A histidine on a strand of the target, PTS glucose transporter subunit IIA from Lacrimispora, offers a polar foothold among the largely hydrophobic side chains of the binding site. Facing it is a helical minibinder of 72 residues. Every structure and change in binding described here comes from computation, with nothing measured at the bench.

Target sequence: MGLFDKLAKKFSNTTTVYVPIPGEVISLKDIADGVFSEGILGQGVGIKPKDGLVYAPFDGKVVQIADTKHAICIQNSAGVQLMIHVGLDTVNMQGNGFEQQVQLGDTVTGGQQIMTFSMDEIKKAGYPTTAVVVILNSNEYSSIEIIGDGEVTKADKLIQVS

Starting binder: MTLTQAQKDRLIAYQAQGKHEEFKAYARQIYRQNGREISEDDLEEISYQANKVVESGDRFLTEVFLDAWLAR

Predicted complex (target, then binder):
Amino acid sequence: MGLFDKLAKKFSNTTTVYVPIPGEVISLKDIADGVFSEGILGQGVGIKPKDGLVYAPFDGKVVQIADTKHAICIQNSAGVQLMIHVGLDTVNMQGNGFEQQVQLGDTVTGGQQIMTFSMDEIKKAGYPTTAVVVILNSNEYSSIEIIGDGEVTKADKLIQVS
Amino acid sequence: MTLTQAQKDRLIAYQAQGKHEEFKAYARQIYRQNGREISEDDLEEISYQANKVVESGDRFLTEVFLDAWLAR
Repeated sequence: MGLFDKLAKKFSNTTTVYVPIPGEVISLKDIADGVFSEGILGQGVGIKPKDGLVYAPFDGKVVQIADTKHAICIQNSAGVQLMIHVGLDTVNMQGNGFEQQVQLGDTVTGGQQIMTFSMDEIKKAGYPTTAVVVILNSNEYSSIEIIGDGEVTKADKLIQVS
Repeated sequence: MTLTQAQKDRLIAYQAQGKHEEFKAYARQIYRQNGREISEDDLEEISYQANKVVESGDRFLTEVFLDAWLAR
């Protein structure tokens, strides 16, 4: 692939991930959980949420939802597979405090509300509310650029993948 | 290549039981059933990372891991 072909592919294949959970962006390493923080499930960021709303990060399809509703995976037409995981160890809540608004196989539009969670129930159960946003197939892309910084809302760009 | 739920269930069970050699042997069998080979170094890496994810206790994360690593 020549230089012009690489530049053209980058521009035509760039995916923008919009903020799925309003809050404060933190580095993946600062999650310090040993799995997400080591990049085992891909590159991305943490978000300390401001509220309990989760939005689709781009136009795509729901390709996985955890039975306990604490995590959801969305894939866009370019093949970018993004996971949103709410809280740490929140699988142990067995669905308490989580509600999905979409089903496996649904088509979603960027900015569409797709899940809710109760910050109070997560805290009462004794878990951090920190959300994790990772590109599961990070190894397929030459560039994963973290754009979101500090306080962010759903209108803000979070990650660019190319 | 796409893993079936039954294949994921068995791979997860092996790791949860500490049966790392059985995990690797079964993963290799899945590759061969699809006309593919996988290096021993890749199997060791997959088994090592799978163990860390299984230790988290989140079955959903483990299934996501297997889909991302083993099926590529």

Substitutions always belong to the binder, and the residues they contact belong to the target unless stated otherwise. Each candidate is built on the running best, initially the starting binder.

Binder Leu61, in helix 4, nestles among target Phe36, Leu41, Met83 and His85, while Val53 grazes Val35 and Ile40, and Arg72 grazes Asn139. How does Val53→Leu/Leu61→Gly/Arg72→His change binding?

Prediction: It erodes binding severely, and no reliable complex emerges. Glycine probably empties a hydrophobic pocket and loosens the helix, though the other substitutions may contribute.

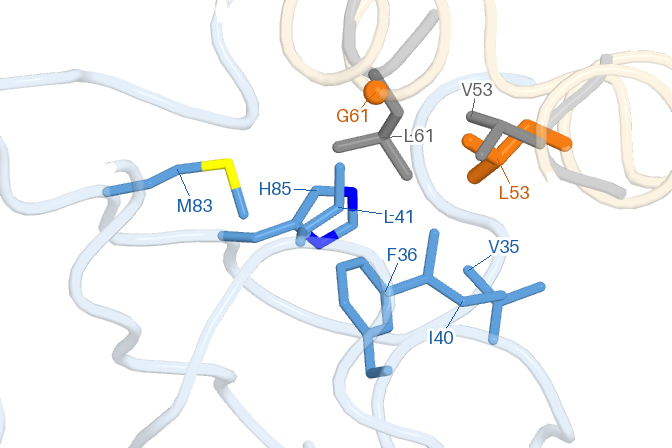
Leu61→Gly and Val53→Leu near target Phe36, Leu41, Met83 and His85, with old side chains gray, new ones orange and target residues blue. In every panel, a dashed line is a polar contact in that particular model; the discussion ignores those that don't recur across predictions.

Val64, in helix 4, rests against target Met83 and Leu136. Can you tell me how binding shifts, if at all, with Val64→Asn?

Prediction: It hardly shifts. Asparagine keeps both contacts and hydrogen-bonds to Gln64, while binder Asp67 loses its own bond to that residue and nearby packing rearranges. Gains and losses may cancel.

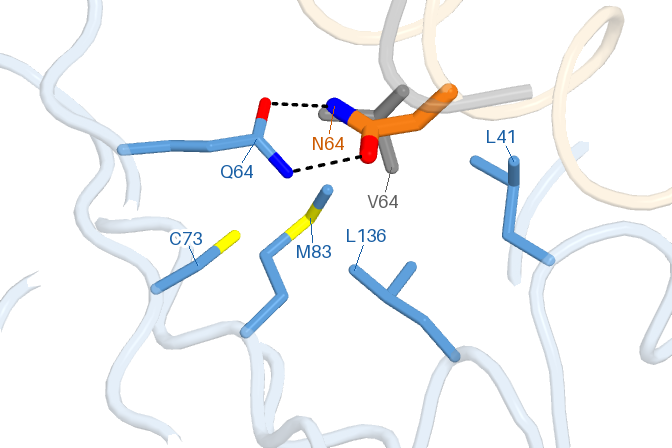
Val64→Asn beside target Gln64, Met83 and Leu136.

Lys52, in helix 3, forms a salt bridge with target Glu38 and leans on Ile40. Which binds more tightly, Lys52→Arg or the running best?

Prediction: Neither; they look equivalent. Arginine adds a hydrogen bond to the Gly34 backbone, but the charge pairing that both residues supply seems sufficient.

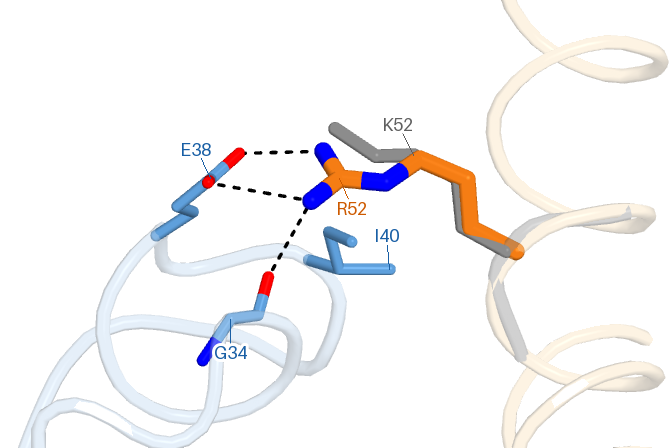
Lys52→Arg with target Gly34, Glu38 and Ile40.

Phe60, in helix 4, lies across target Gln64, Ile65, Ala66, Ala71 and Cys73. What does Phe60→Leu do to binding?

Prediction: It weakens binding. Leucine no longer reaches Ile65 or Cys73, and binder Asp67 loses its hydrogen bond. A broad, flat ring probably covers these small side chains better.

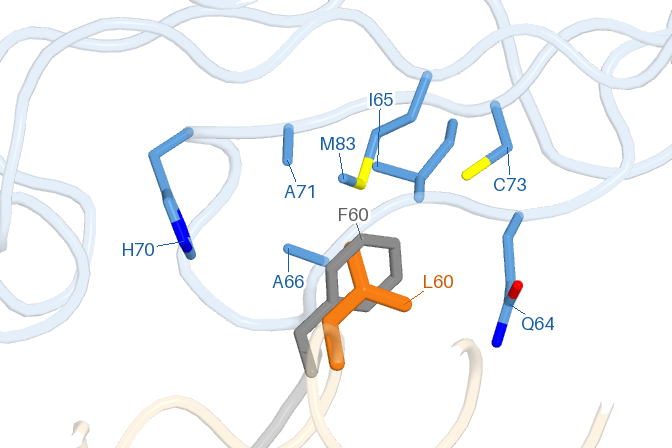
Phe60→Leu against target Gln64, Ile65, Ala66, Ala71 and Cys73.

Asp58, in the loop before helix 4, hydrogen-bonds to target His70 and His85 and touches Val91. Nearby, Phe60 covers the Ala71 patch and Val64 meets Met83 and Leu136. Which way does binding move, if at all, with Asp58→Trp/Phe60→Trp/Val64→Ile?

Prediction: Sharply downward, with no dependable docking arrangement. Tryptophan cannot mimic the carboxylate that accepts hydrogen bonds from the histidines, and the added bulk may crowd the site. The causes cannot be separated.

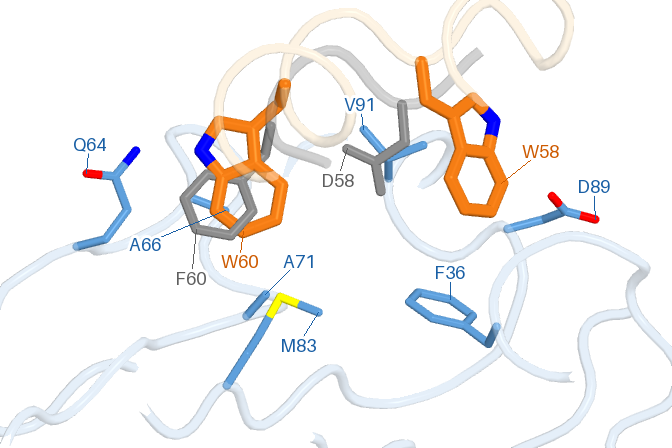
Asp58→Trp and Phe60→Trp near target Ala66, Ala71, Asp89 and Val91.

Gln49, in helix 3, touches target Ile40; Phe65, in helix 4, covers Ile40 and Leu41; and Arg72 brushes Asn139. Which binds more tightly, Gln49→Glu/Phe65→Ser/Arg72→Lys or the running best?

Prediction: The running best, by far; the candidate finds no convincing placement. Trading a ring for serine and putting a charge beside Ile40 may both undermine this hydrophobic patch.

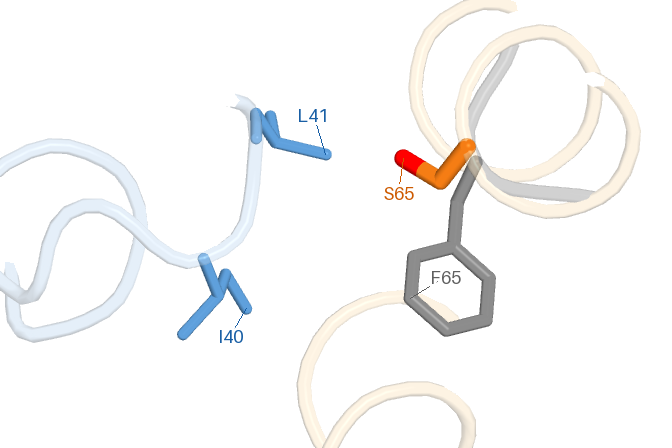
Phe65→Ser beside target Ile40 and Leu41.

Gln49 lays a polar side chain against target Ile40. How does Gln49→Met change binding?

Prediction: It boosts binding. Methionine touches the same residue, and its flexible, nonpolar chain probably suits isoleucine better than an amide does. This candidate becomes the running best.

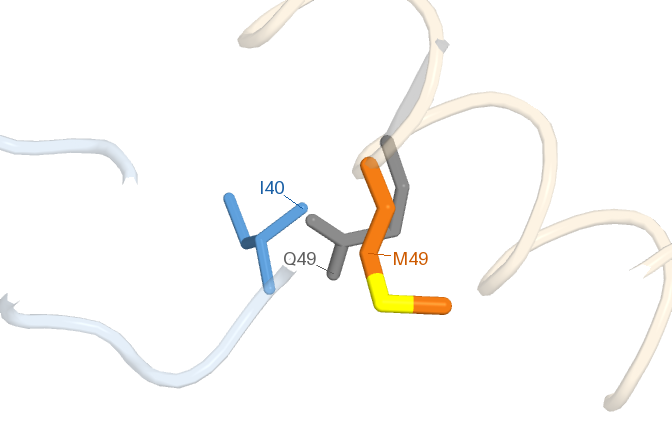
Gln49→Met against target Ile40.

Ile46 in helix 3 and Thr62 in helix 4 have no lasting target contact, while Lys52 meets Glu38 and Ile40. Does binding shift with Ile46→Val/Lys52→Arg/Thr62→Ala?

Prediction: It shifts upward, and all three substitutions carry forward. Arg52 again adds the Gly34 backbone bond, and binder Val64 now reaches Cys73. Arginine alone made no difference earlier, so the others may help by adjusting the helices, but none can be credited individually.

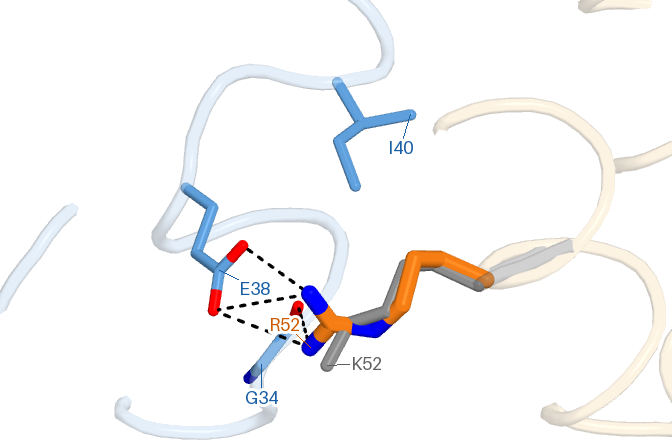
Lys52→Arg beside target Gly34, Glu38 and Ile40.

Val53 skims target Val35 and Ile40, Leu61 occupies the pocket by Phe36 and Met83, and binder Ala71 makes no steady contact. Between Val53→Ile/Leu61→Gln/Ala71→Phe and the running best, which holds the target more tightly?

Prediction: The running best, by a wide margin. Ile53 settles against Ile40 and Leu41, Gln61 hydrogen-bonds to His85 but loses Met83, and Phe71 stays clear of the target. Burying an amide in a greasy pocket may cost more than the bond repays, though it is not tested alone.

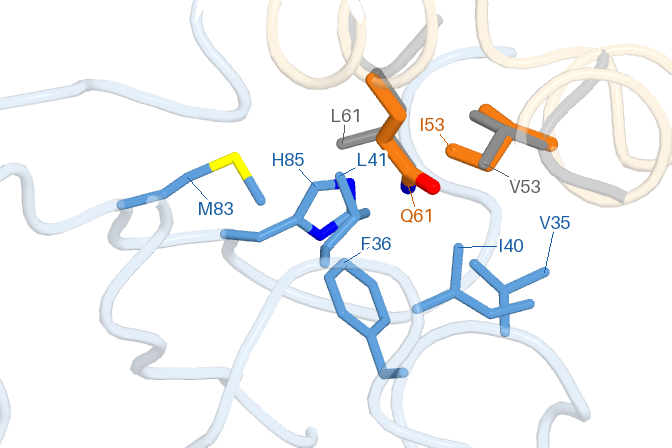
Leu61→Gln and Val53→Ile among target Phe36, Ile40, Leu41, Met83 and His85.

Phe60 spans the patch around target Ala71, Phe65 covers Ile40 and Leu41, and Val53 lightly touches Val35 and Ile40. Briefly, what does Val53→Ser/Phe60→Val/Phe65→Trp do to binding?

Prediction: It erodes binding badly, leaving no trustworthy model of the complex. Valine is probably too small to replace the ring, and the other substitutions may compound the loss.

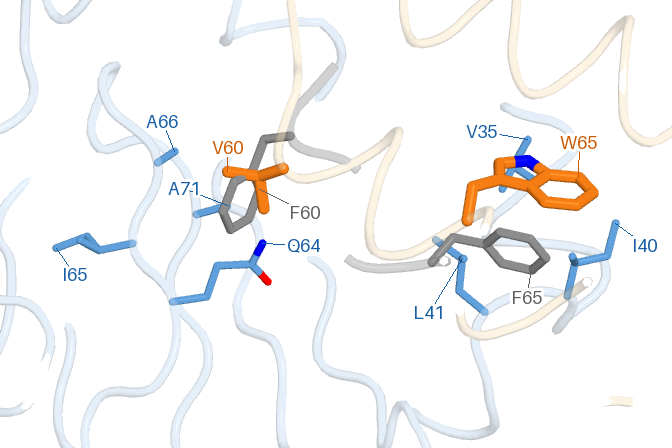
Phe60→Val and Phe65→Trp near target Ile40, Leu41, Ala66 and Ala71.

Thr2, at the binder's amino end, has no regular contact with the target. How does binding shift, if at all, with Thr2→Ile?

Prediction: It stays about level. Isoleucine also remains away from the target, so its hydrophobicity presumably goes unused.

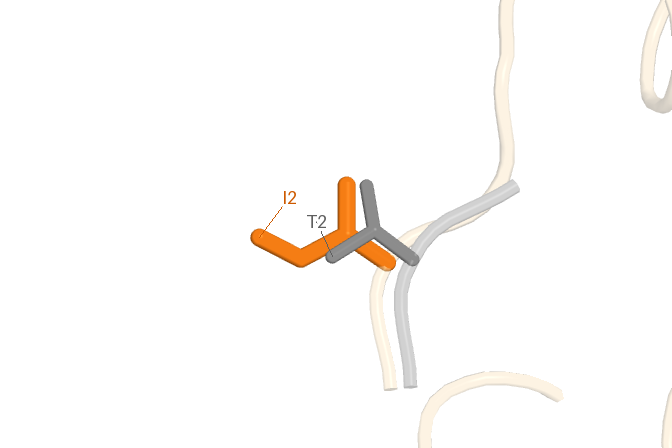
Thr2→Ile, with no target residue close enough to draw.

The Phe60 ring touches target Gln64, Ile65, Ala66, Ala71 and Cys73. Which is the tighter binder, Phe60→Tyr or the running best?

Prediction: The running best, by a large margin. Tyrosine hydrogen-bonds to Gln64 but loses Ile65 and Cys73, and binder Val64 also leaves Cys73. Accommodating the hydroxyl probably pulls the ring out of its seat.

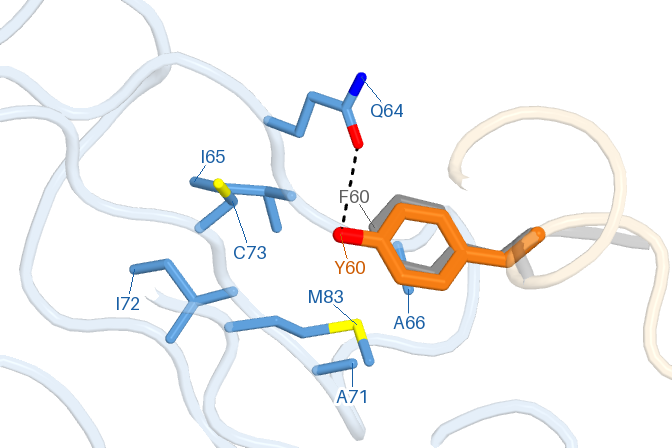
Phe60→Tyr with target Gln64, Ile65, Ala66, Ala71 and Cys73.

Binder Asp67, in helix 4, hydrogen-bonds to target Gln64. How does Asp67→Arg affect binding?

Prediction: It reduces binding. Arginine bonds to both Gln64 and Gln81, so the contacts do not explain the decline. Reversing the charge or restraining a long side chain may carry a cost.

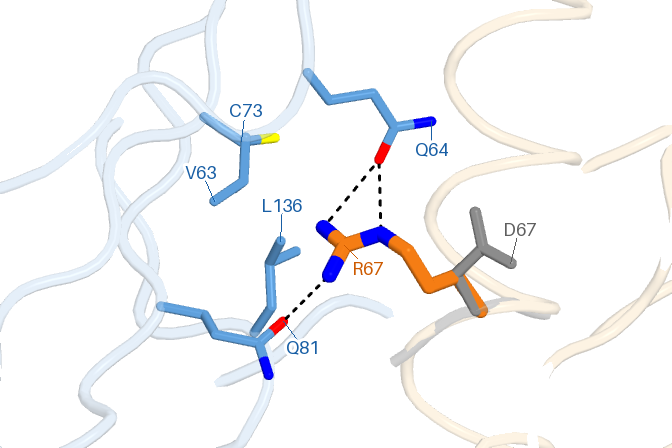
Asp67→Arg near target Gln64 and Gln81.

Binder Glu40, in helix 3, makes no persistent target contact. Can you say whether binding shifts with Glu40→Arg?

Prediction: It doesn't shift appreciably. Arginine finds no partner on the target either, probably because it is too distant.

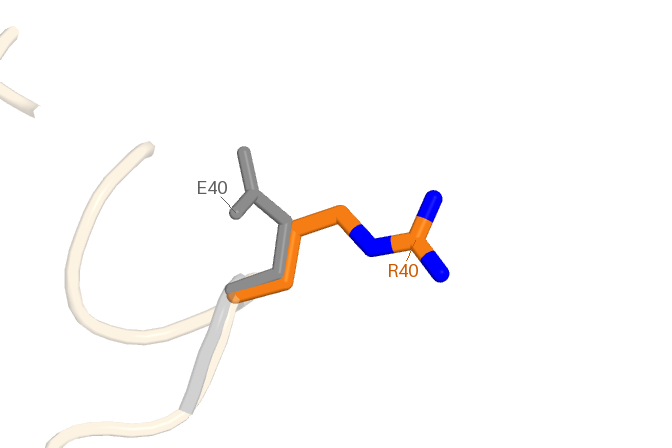
Glu40→Arg, with no target residue near enough to show.

Phe60 presents an uncharged face to the surface running from target Gln64 to Cys73. Which binds more tightly, Phe60→Glu or the running best?

Prediction: The running best, by a long way. Glutamate keeps only Ala66 of the old contacts and bonds to the backbone of target Asp67, close to that residue's negative charge. Binder Arg72 gains a bond to Asn139, but Asp58 loses His70, Leu61 loses His85 and Val64 loses Cys73. Lost packing and repulsion probably unsettle the interface together.

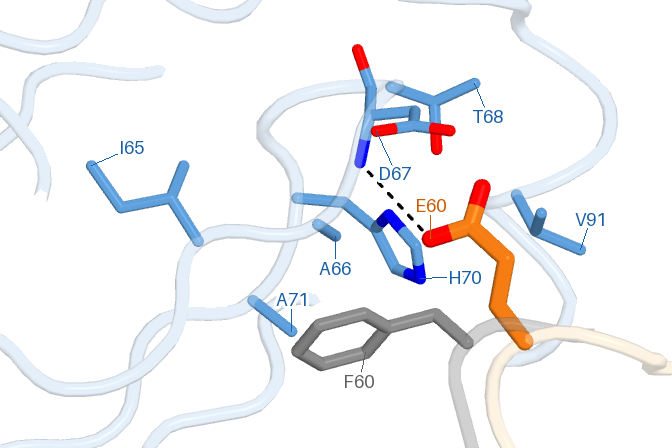
Phe60→Glu near target Ala66, Asp67 and His70.

Ala68, in helix 4, touches target Leu136, whereas Glu40 and Leu70 have no steady partners there. What does Glu40→Arg/Ala68→Thr/Leu70→Phe do to binding?

Prediction: It strengthens binding, and this candidate becomes the running best. Thr68 keeps the Leu136 contact, Arg40 and Phe70 stay off the target, and binder Val64 loses Cys73. Since Glu40→Arg alone was neutral, a snugger threonine or a better-supported helix may be responsible, but the contacts do not settle it.

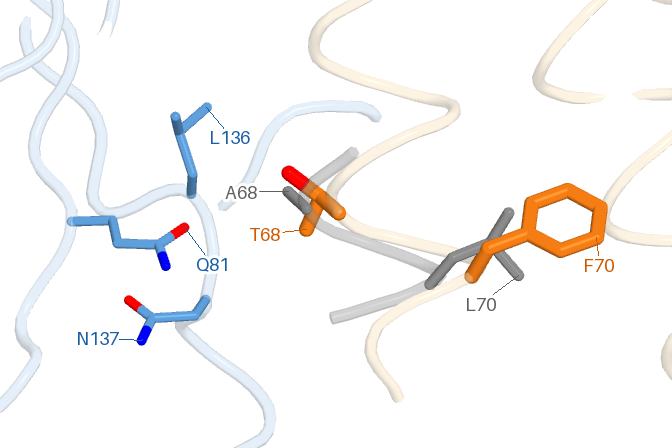
Ala68→Thr and Leu70→Phe, with target Gln81, Leu136 and Asn137.

In this new background, Phe60 still spans target Gln64, Ile65, Ala66, Ala71 and Cys73. Which way, if any, does Phe60→Leu move binding now?

Prediction: Steeply downward. Leucine again misses Ile65 and Cys73, and binder Thr68 parts from Leu136, suggesting that the ring helps seat the rest of helix 4.

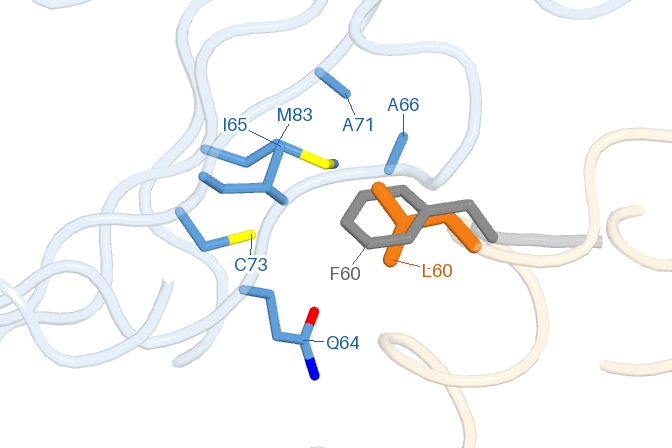
Phe60→Leu among target Gln64, Ile65, Ala66, Ala71 and Cys73.

Val53, in helix 3, only skirts target Val35 and Ile40. Which binds more tightly, Val53→Thr or the running best?

Prediction: Neither stands out. Threonine makes the same glancing contacts, and binder Phe60 additionally touches Met83. This edge position seems to tolerate a polar group of similar shape.

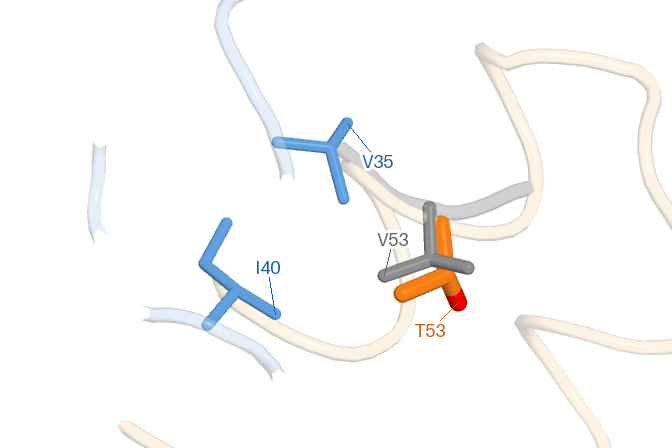
Val53→Thr beside target Val35 and Ile40.

Ser56, ending helix 3, brushes target Val35 and Asp89, while the loop residues Gly57 and Arg72 brush Val91 and Asn139, respectively. How does Ser56→Tyr/Gly57→Trp/Arg72→Ser change binding?

Prediction: It erodes binding. Tyr56 hydrogen-bonds to Asp33 and lies against Val35 and Phe36, Trp57 still only grazes Val91, and Ser72 loses contact. The added contacts do not explain the drop; replacing glycine may strain the turn that positions binder Asp58.

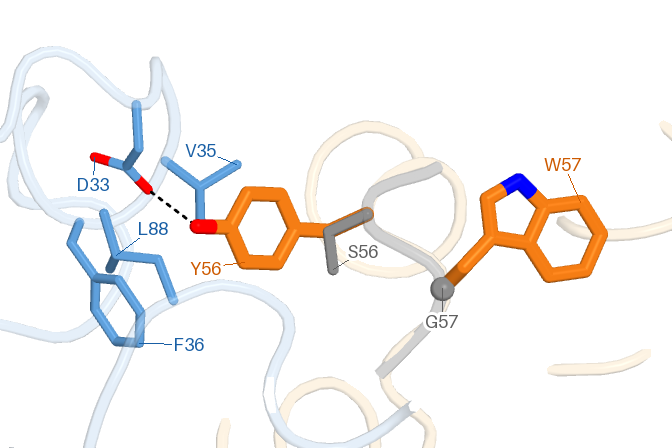
Ser56→Tyr and Gly57→Trp near target Asp33, Val35 and Phe36.

The best design overall carries Glu40→Arg/Ile46→Val/Gln49→Met/Lys52→Arg/Thr62→Ala/Ala68→Thr/Leu70→Phe. It is predicted to bind far better than the starting binder, with a confidently modelled interface that also includes a hydrogen bond from binder Tyr48 to target Glu38.

Final binder: MTLTQAQKDRLIAYQAQGKHEEFKAYARQIYRQNGREISRDDLEEVSYMANRVVESGDRFLAEVFLDTWFAR

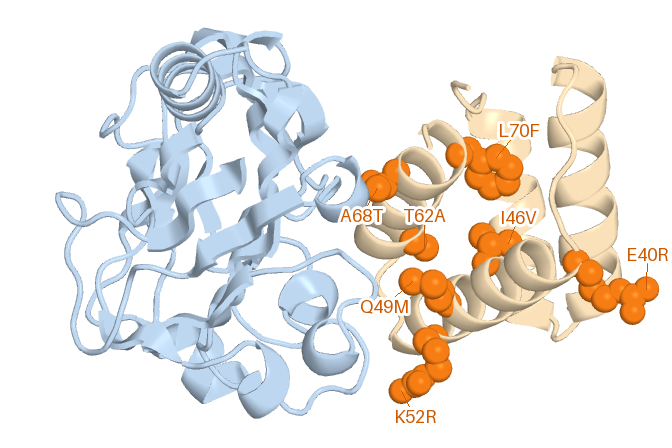
The whole final complex, with the target pale blue, the binder pale orange and side chains that differ from the start as orange spheres.

What, then, does this target want from a binder? The predictions favor a hydrophobic face on helix 4, most clearly phenylalanine at binder position 60, where leucine, tyrosine and glutamate each fall short. They also favor keeping Leu61 in the pocket by target Phe36 and Met83, Phe65 over Ile40 and Leu41, and Asp58 paired with His70 and His85, although these were only changed alongside other residues.

Around that core, the predictions favor methionine at binder position 49 against target Ile40, a positive charge at 52 for Glu38, and aspartate over arginine at 67. Modest side chains at 64 and 68 suit Leu136, and positions 53 and 64 tolerate small polar residues. They argue against shrinking the core side chains or making them polar, placing an acid near target Asp67, and crowding the turn at binder positions 56 to 58 with large rings. An extra hydrogen bond is not expected to repay the loss of a close hydrophobic fit.